The binder covers a mostly helical surface on a DUF2913 family protein from Enterobacterales. One part is a leucine-rich patch formed by the target's N-terminal helices. Beside it lie a helix with mixed polar and nonpolar side chains and an exposed strand edge. The binder, a 94-residue miniprotein, lays its third helix on the leucine-rich patch and reaches the rest mainly with two strands.

Target sequence: MAPDIDTLLRLGRQQGPAAGLLKRLEYLHQSCTEPLAQQSDLFRLTHAIEYLRAQGWVNAVVSDEEWEPESLYAEYADVSALLVRKSELLRHFTEQGRQSAPVDFIVAGDSRVVGDILSVRELRYVIREQHEDGCLLSLLPSADISGE

Starting binder sequence: GIEEEVEEVVEEFEELMEEEGIKIDPEILEEVVEQFREFMEQRPKKKYSREFLISLLIFLLVLRLLAKKFGGKVRIVFLFDKDGDFVPLVYMSN

Predicted starting complex, target first:
Amino acid sequence: MAPDIDTLLRLGRQQGPAAGLLKRLEYLHQSCTEPLAQQSDLFRLTHAIEYLRAQGWVNAVVSDEEWEPESLYAEYADVSALLVRKSELLRHFTEQGRQSAPVDFIVAGDSRVVGDILSVRELRYVIREQHEDGCLLSLLPSADISGE
Amino acid sequence: GIEEEVEEVVEEFEELMEEEGIKIDPEILEEVVEQFREFMEQRPKKKYSREFLISLLIFLLVLRLLAKKFGGKVRIVFLFDKDGDFVPLVYMSN
Repeated sequence: MAPDIDTLLRLGRQQGPAAGLLKRLEYLHQSCTEPLAQQSDLFRLTHAIEYLRAQGWVNAVVSDEEWEPESLYAEYADVSALLVRKSELLRHFTEQGRQSAPVDFIVAGDSRVVGDILSVRELRYVIREQHEDGCLLSLLPSADISGE
Repeated sequence: GIEEEVEEVVEEFEELMEEEGIKIDPEILEEVVEQFREFMEQRPKKKYSREFLISLLIFLLVLRLLAKKFGGKVRIVFLFDKDGDFVPLVYMSN
């Protein structure tokens, strides 16, 4: 008998406090039942992140308390790294994976590489600060009629 | 080590699935366990509760089932902070 996804989701909640994990699981379940789920802002961002990892980039999340760009540039000076602000990654996407507010990144390395990879995936961004060893980059929500 | 811990958690997971009457295709189970092993190898020095690890295995199972349903490959990306907390991201590819 093939497992019922809704049953598995309920069982996962009963096992323990993995709140962030369970929200992602519920989001994925809802998104994958719709034809457009594979083209969500979050899916395209995730694809970009994995592409960078395959090219040797280190990818990580950074808490608000540790979000200090100069320190992060120094910490990752010897590698290529894409660092995303954790609170914004968790809160700035809707249940359908649509980006609802800006998400900040610190790019330690060649910011043009990151920008090109985001642009190919139709993700909009601005460079907020340019630094010798990288940049502060903000990923922007899509401009559409309903989501001013 | 890690291999021993993975085996213990997977055994407990399989017992839970059996208790719930949930049968898992052996090939799917093997893929779920492989992803779980990668998580255990990538994690920072943080101890995760047994309940959390079981929930993670269930999550990985759901991802594999969704991939099968949509005929695509599901890849999962774990973005860790330095304390061992993480954000799981997923995407589907051909």

All structures and effects on binding described here come from a computational model, and none has been measured. Each design makes one substitution in the parent, meaning the best binder so far, and is compared with it.

## Design 1: Tyr91His

With Tyr91His, in the binder's second strand, predicted binding is about the same. The tyrosine rests against target Thr46, His47 and Glu50. Histidine keeps Thr46, reaches target Phe43 and hydrogen-bonds to Glu50, while the backbone of binder Phe78 gains a hydrogen bond to target Arg53. The new contacts appear only to offset the lost packing, and the parent keeps tyrosine.

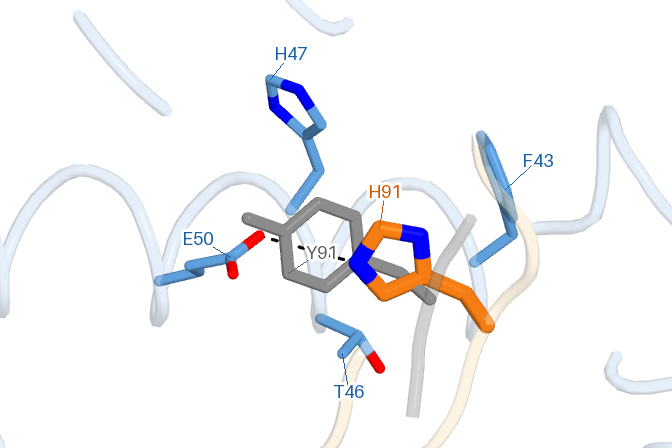
Tyr91His beside target Phe43, Thr46, His47 and Glu50, with the old side chain in gray, the new one in orange and target residues in blue. Dashes in these pictures mark polar contacts in a single prediction; a bond that most other predictions lack is treated as absent in the text.

## Design 2: Leu89His

Leu89His, on the same strand, makes predicted binding far weaker. The binder's leucine sits against target Thr46 and the target's own Leu89. The histidine variant cannot be placed reliably on the target, so its contacts are unknown. A polar ring is plausibly a poor match for this largely nonpolar site.

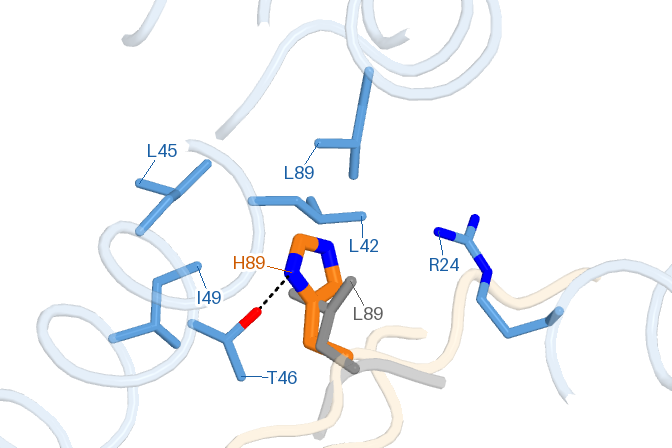
Binder Leu89His among target Leu42, Thr46, Ile49 and Leu89.

## Design 3: Lys23Val

Lys23Val, in the loop after the binder's first helix, leaves predicted binding essentially unchanged. Lysine only grazes target Pro3, and valine is similarly peripheral, near target Met1 and Pro3. Binder Leu66 loses contact with target Leu28 at no evident cost. The substitution is not kept.

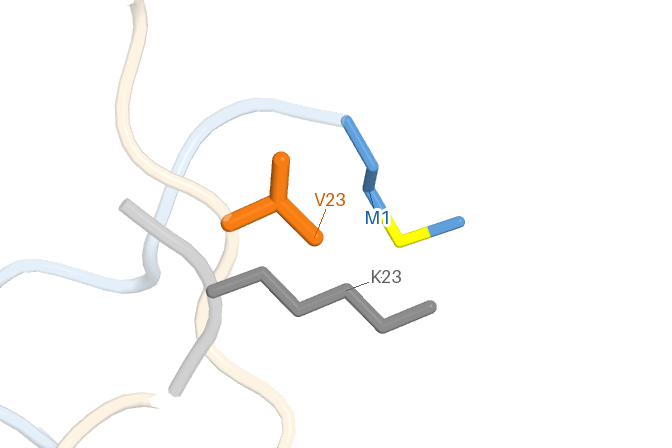
Lys23Val near target Met1.

## Design 4: Tyr91Ala

Tyr91Ala gives stronger predicted binding and becomes the parent. Where tyrosine lies across target Thr46, His47 and Glu50, alanine tucks against target Leu42 and Phe43. Binder Gln42 now packs against and hydrogen-bonds to target Arg53, and binder Phe70 reaches target Leu36, although binder Pro88 and Val90 let go of target Arg24 and Leu28. Removing the ring probably lets the binder settle into a better overall fit.

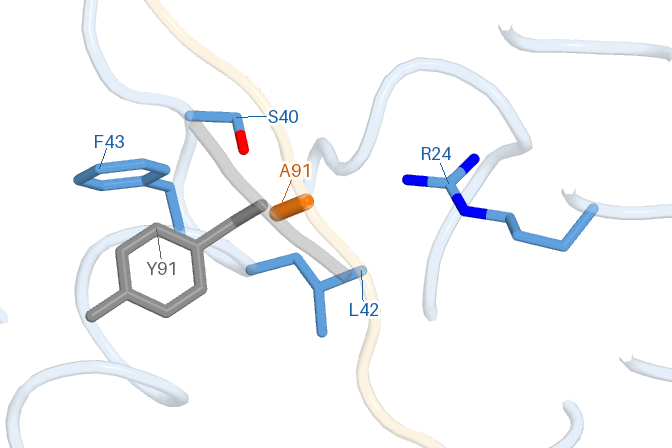
Tyr91Ala with target Ser40, Leu42 and Phe43, the old binder superimposed on the new pose.

## Design 5: Lys69Ile

Lys69Ile, late in the binder's third helix, results in weaker predicted binding. The lysine just brushes target Ile5, whereas isoleucine packs against target Met1. Elsewhere, the backbone hydrogen bond between binder Asn94 and target Ala37 disappears. A contact with the probably mobile end of the target chain may be poor compensation for that bond.

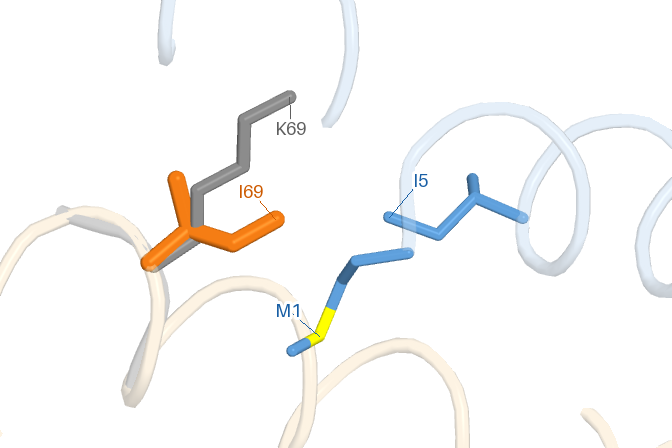
Lys69Ile with target Met1 and Ile5.

## Design 6: Leu89Thr

Under Leu89Thr, predicted binding is much weaker. In the parent, this leucine touches target Leu42, Thr46 and Leu89. Threonine keeps the first two and hydrogen-bonds to Thr46, but no longer reaches target Leu89. The binder's first strand loosens as well: Lys73 leaves target Phe43, and Arg75 and Ile76 lose their hydrogen bonds to target His47 and Glu50. The added hydrogen bond apparently cannot replace leucine's nonpolar bulk.

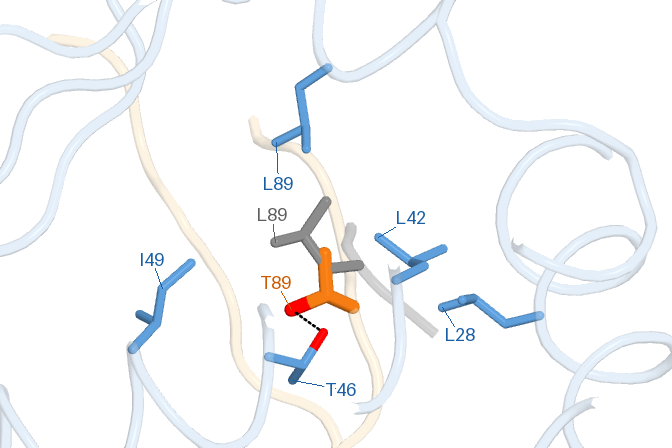
Binder Leu89Thr surrounded by target Leu42, Thr46, Ile49 and Leu89.

## Design 7: Arg75Ile

Arg75Ile changes the binder's first strand, and predicted binding is weaker. Arginine stretches along target Phe43, Thr46, His47 and Glu50, with a hydrogen bond to His47 and a salt bridge to Glu50. Isoleucine still touches those two residues but can form neither bond, and the contacts that binder Gln42 and Phe70 gained with Tyr91Ala are lost. This patch seems to suit a long side chain with a positive tip.

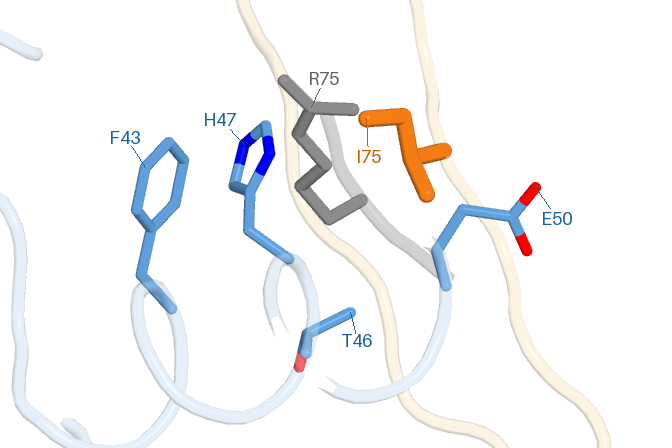
Arg75Ile facing target Phe43, Thr46, His47 and Glu50.

## Design 8: Ile76Arg

One residue along, Ile76Arg yields far weaker predicted binding. Either residue hydrogen-bonds to target Glu50 through its backbone, so the local contacts do not explain the result. Farther away, binder Ser55 and Arg75 lose hydrogen bonds to target Gly12 and His47, and binder Phe70 leaves target Leu36, though the second strand gains some packing. The isoleucine may help to hold the binder's own fold.

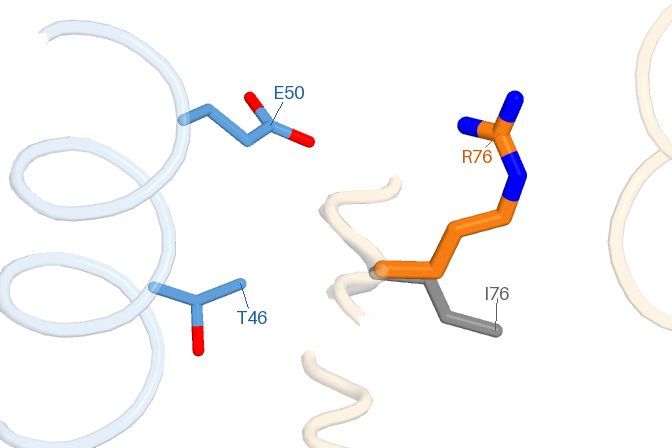
Ile76Arg near target Thr46 and Glu50.

## Design 9: Leu89Ile

Leu89Ile exchanges one isomer for another, and predicted binding is far weaker. Isoleucine touches the same target residues as leucine: Leu42, Thr46 and Leu89. However, the backbone hydrogen bonds from binder Ile76 to target Glu50 and from binder Asn94 to target Ala37 are lost, with Asn94 bonding to target Leu36 instead. Branching next to the backbone may shift how the strands sit. Taken with histidine and threonine, this suggests that the site depends on leucine's shape as well as its hydrophobicity.

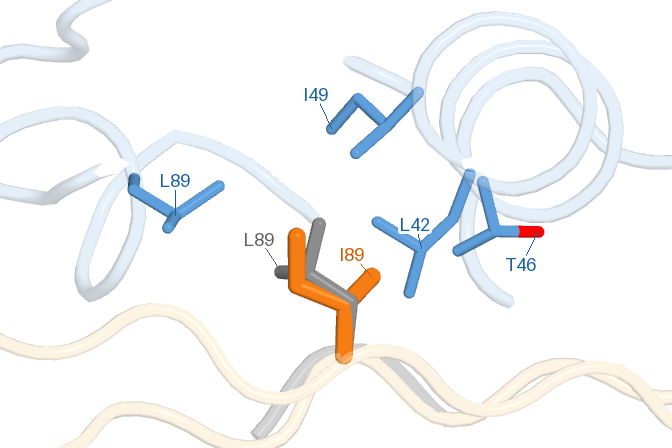
Binder Leu89Ile against target Leu42, Thr46, Ile49 and Leu89.

## Design 10: Lys82Asp

Lys82Asp, in the loop joining the binder's strands, leads to much weaker predicted binding. Lysine forms a salt bridge with target Glu66, whereas aspartate puts a negative charge beside that same carboxylate. Repulsion is the likely cause, and the disturbance appears to spread, since binder Arg75 and Ile76 lose their hydrogen bonds to target His47 and Glu50.

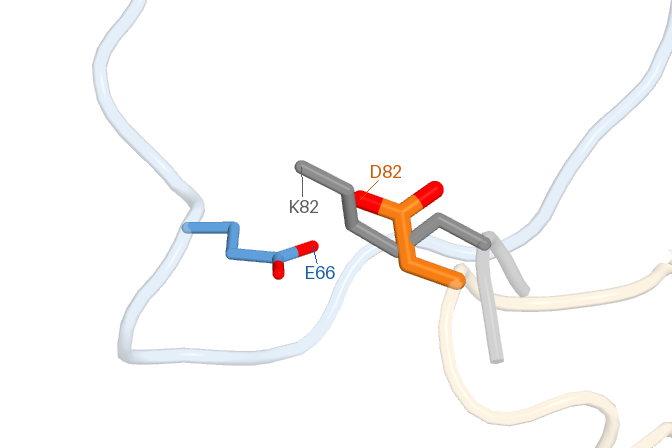
Lys82Asp next to target Glu66.

## Design 11: Glu20Met

For Glu20Met, in the binder's first helix, predicted binding is weaker. Glutamate leans on target Leu11, while methionine only skims target Thr7 and Leu11. Binder Leu16, Val90 and Met92 gain nonpolar contacts, but binder Arg75 loses its hydrogen bond to target His47. A more hydrophobic side chain brings no closer packing here, perhaps because the position lies at the rim of the interface.

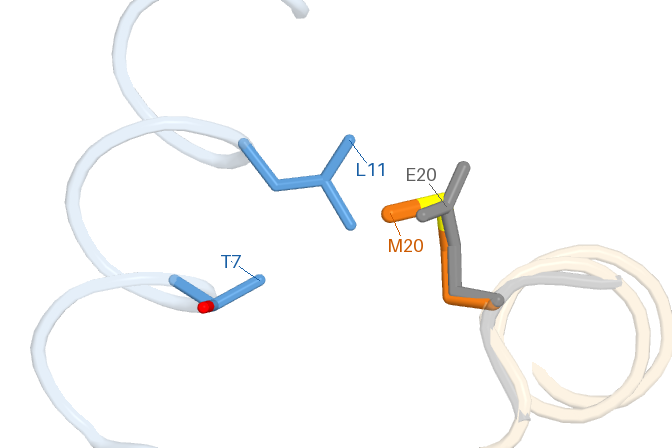
Glu20Met alongside target Thr7 and Leu11.

## Design 12: Ala91Phe

Ala91Phe makes predicted binding far weaker. Alanine's contacts with target Leu42 and Phe43 give way to a ring lying on target Phe43, Thr46, His47 and Glu50, much as the original tyrosine does. Binder Gln42 and Phe70 lose target Arg53 and Leu36, and new packing against target Arg24 and Leu28 does not make up the difference. This supports the idea that bulk here prevents the fit alanine allows.

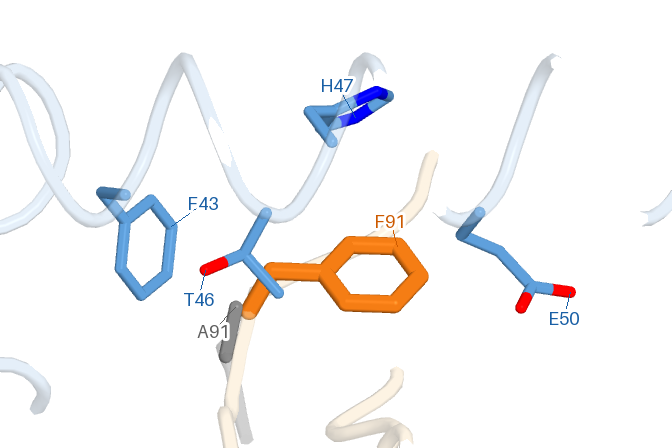
Ala91Phe with target Phe43, Thr46, His47 and Glu50, the old binder overlaid on the new pose.

## Design 13: Ala91Arg

With Ala91Arg at the same position, predicted binding is weaker. Arginine gives up target Leu42 and Phe43 for His47 and a salt bridge to Glu50. The binder's third helix also repacks: Phe59 gains contacts, while Phe52, Val62 and Phe70 each lose one. Binder Arg75 already pairs with target Glu50 in the parent, so a second arginine may add too little to justify its size.

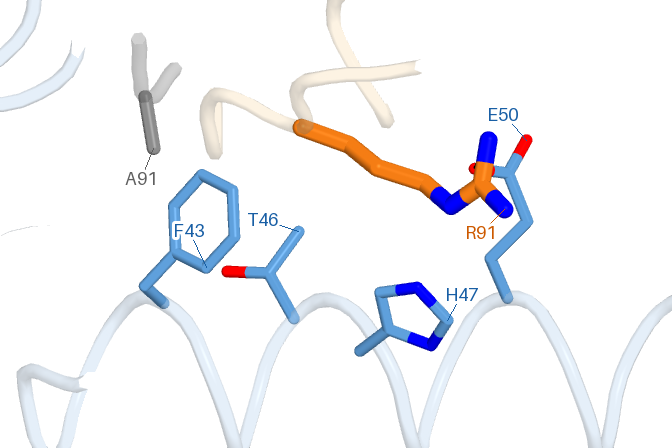
Ala91Arg with target Phe43, Thr46, His47 and Glu50, the old binder aligned to the new pose.

## Design 14: Val62Ala

Val62Ala shortens a side chain in the binder's third helix, and predicted binding is stronger. Alanine retains both of valine's partners, target Leu8 and Leu25. The one new contact is a salt bridge between Glu38, in the binder's second helix, and target Arg53. The smaller residue may permit a subtle adjustment that brings this pair together, though the local contacts offer no explanation. The new parent carries Val62Ala/Tyr91Ala.

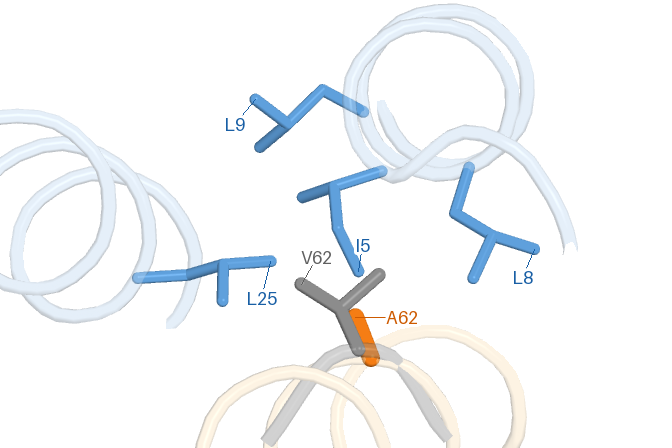
Val62Ala amid target Ile5, Leu8, Leu9 and Leu25.

## Design 15: Ser93Glu

Ser93Glu, at the end of the binder's second strand, produces much weaker predicted binding. Serine fits against target Gln39 and Phe43 and hydrogen-bonds to the Gln39 backbone. Glutamate keeps only Phe43, and binder Lys73, Arg75 and Ile76 each lose a contact. A carboxylate cannot donate a hydrogen bond as a hydroxyl can, and the longer side chain probably fits poorly so close to the target's backbone.

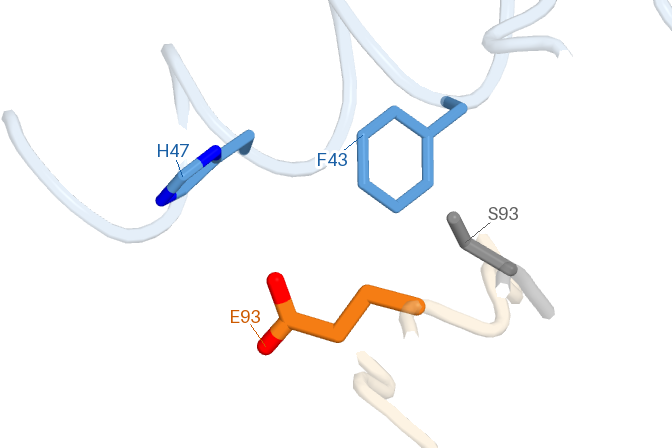
Ser93Glu near target Phe43 and His47, the old binder superimposed on the new pose.

## Design 16: Phe52Glu

After Phe52Glu, early in the binder's third helix, predicted binding is much as before. Phenylalanine rests on target Ala18, while glutamate makes only glancing contact with target Gln15, Pro17 and Ala18. Binder Asp81 also slips off target Val61. The ring seems to contribute little at this edge, but nothing is gained by replacing it, and the parent stands.

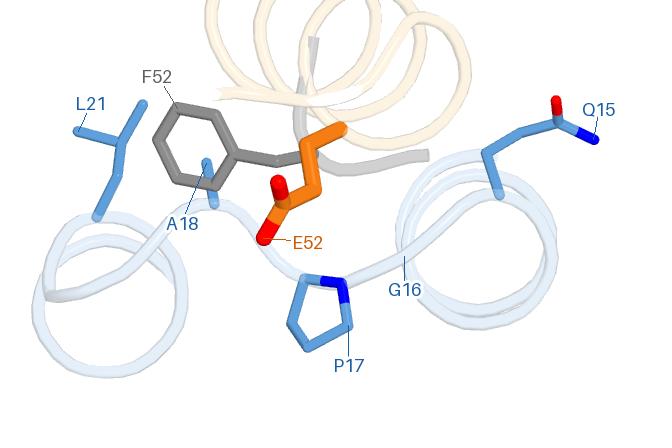
Phe52Glu beside target Gln15, Pro17 and Ala18.

## Design 17: Ile58Leu

Ile58Leu, in the same helix, leaves predicted binding roughly level. Isoleucine touches target Leu8, Leu11 and Gly12, and leucine only Leu11. Unlike binder position 89, this site tolerates an exchange of isomers, possibly because the other contacts stay intact. The parent retains isoleucine.

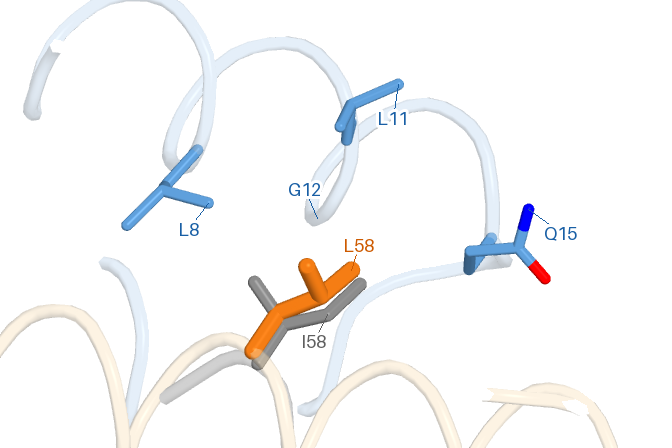
Ile58Leu with target Leu8, Leu11, Gly12 and Gln15.

## The resulting binder

The best binder overall is design 14, Val62Ala/Tyr91Ala, whose predicted binding is far stronger than that of the starting sequence. Its interface is modelled with confidence.

Final binder sequence: GIEEEVEEVVEEFEELMEEEGIKIDPEILEEVVEQFREFMEQRPKKKYSREFLISLLIFLLALRLLAKKFGGKVRIVFLFDKDGDFVPLVAMSN

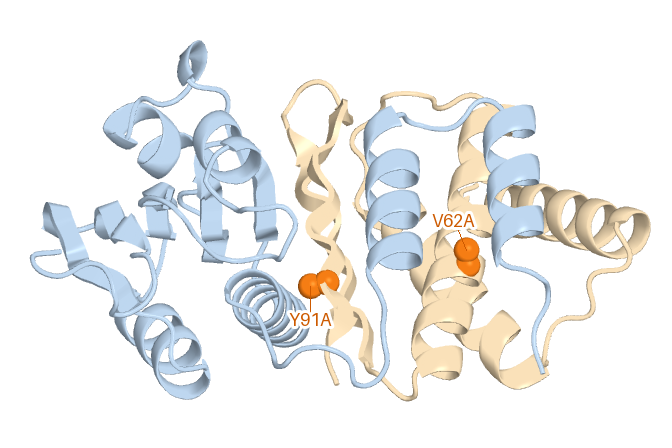
The final complex, with the target in pale blue, the binder in pale orange and the Val62Ala/Tyr91Ala side chains as orange spheres.

## What this target wants

The predictions favor a nonpolar helix face, including binder Ile58, Phe59, Leu66 and Phe70, over the target's leucine-rich patch, together with closely fitted strands. The strands are especially sensitive. Binder position 89 is best left as leucine, against target Thr46 and Leu89. The model also prefers binder Arg75 opposite target Glu50, isoleucine at binder position 76, binder Lys82 beside target Glu66, and the small hydroxyl of binder Ser93 at the backbone of target Gln39.

Alanine is favored at binder positions 62 and 91, and both substitutions come with new polar contacts to target Arg53. Binder positions 23, 52 and 58 each tolerate the one replacement tried. The predictions argue against large side chains at binder position 91, polar or beta-branched ones at 89, acidic ones at 82 and 93, and nonpolar replacements for the charged residues at 20, 69 and 75. They also favor preserving the hydrogen bonds made by binder Ile76 and Asn94, since several designs with weaker predicted binding lose one of these away from the substitution itself.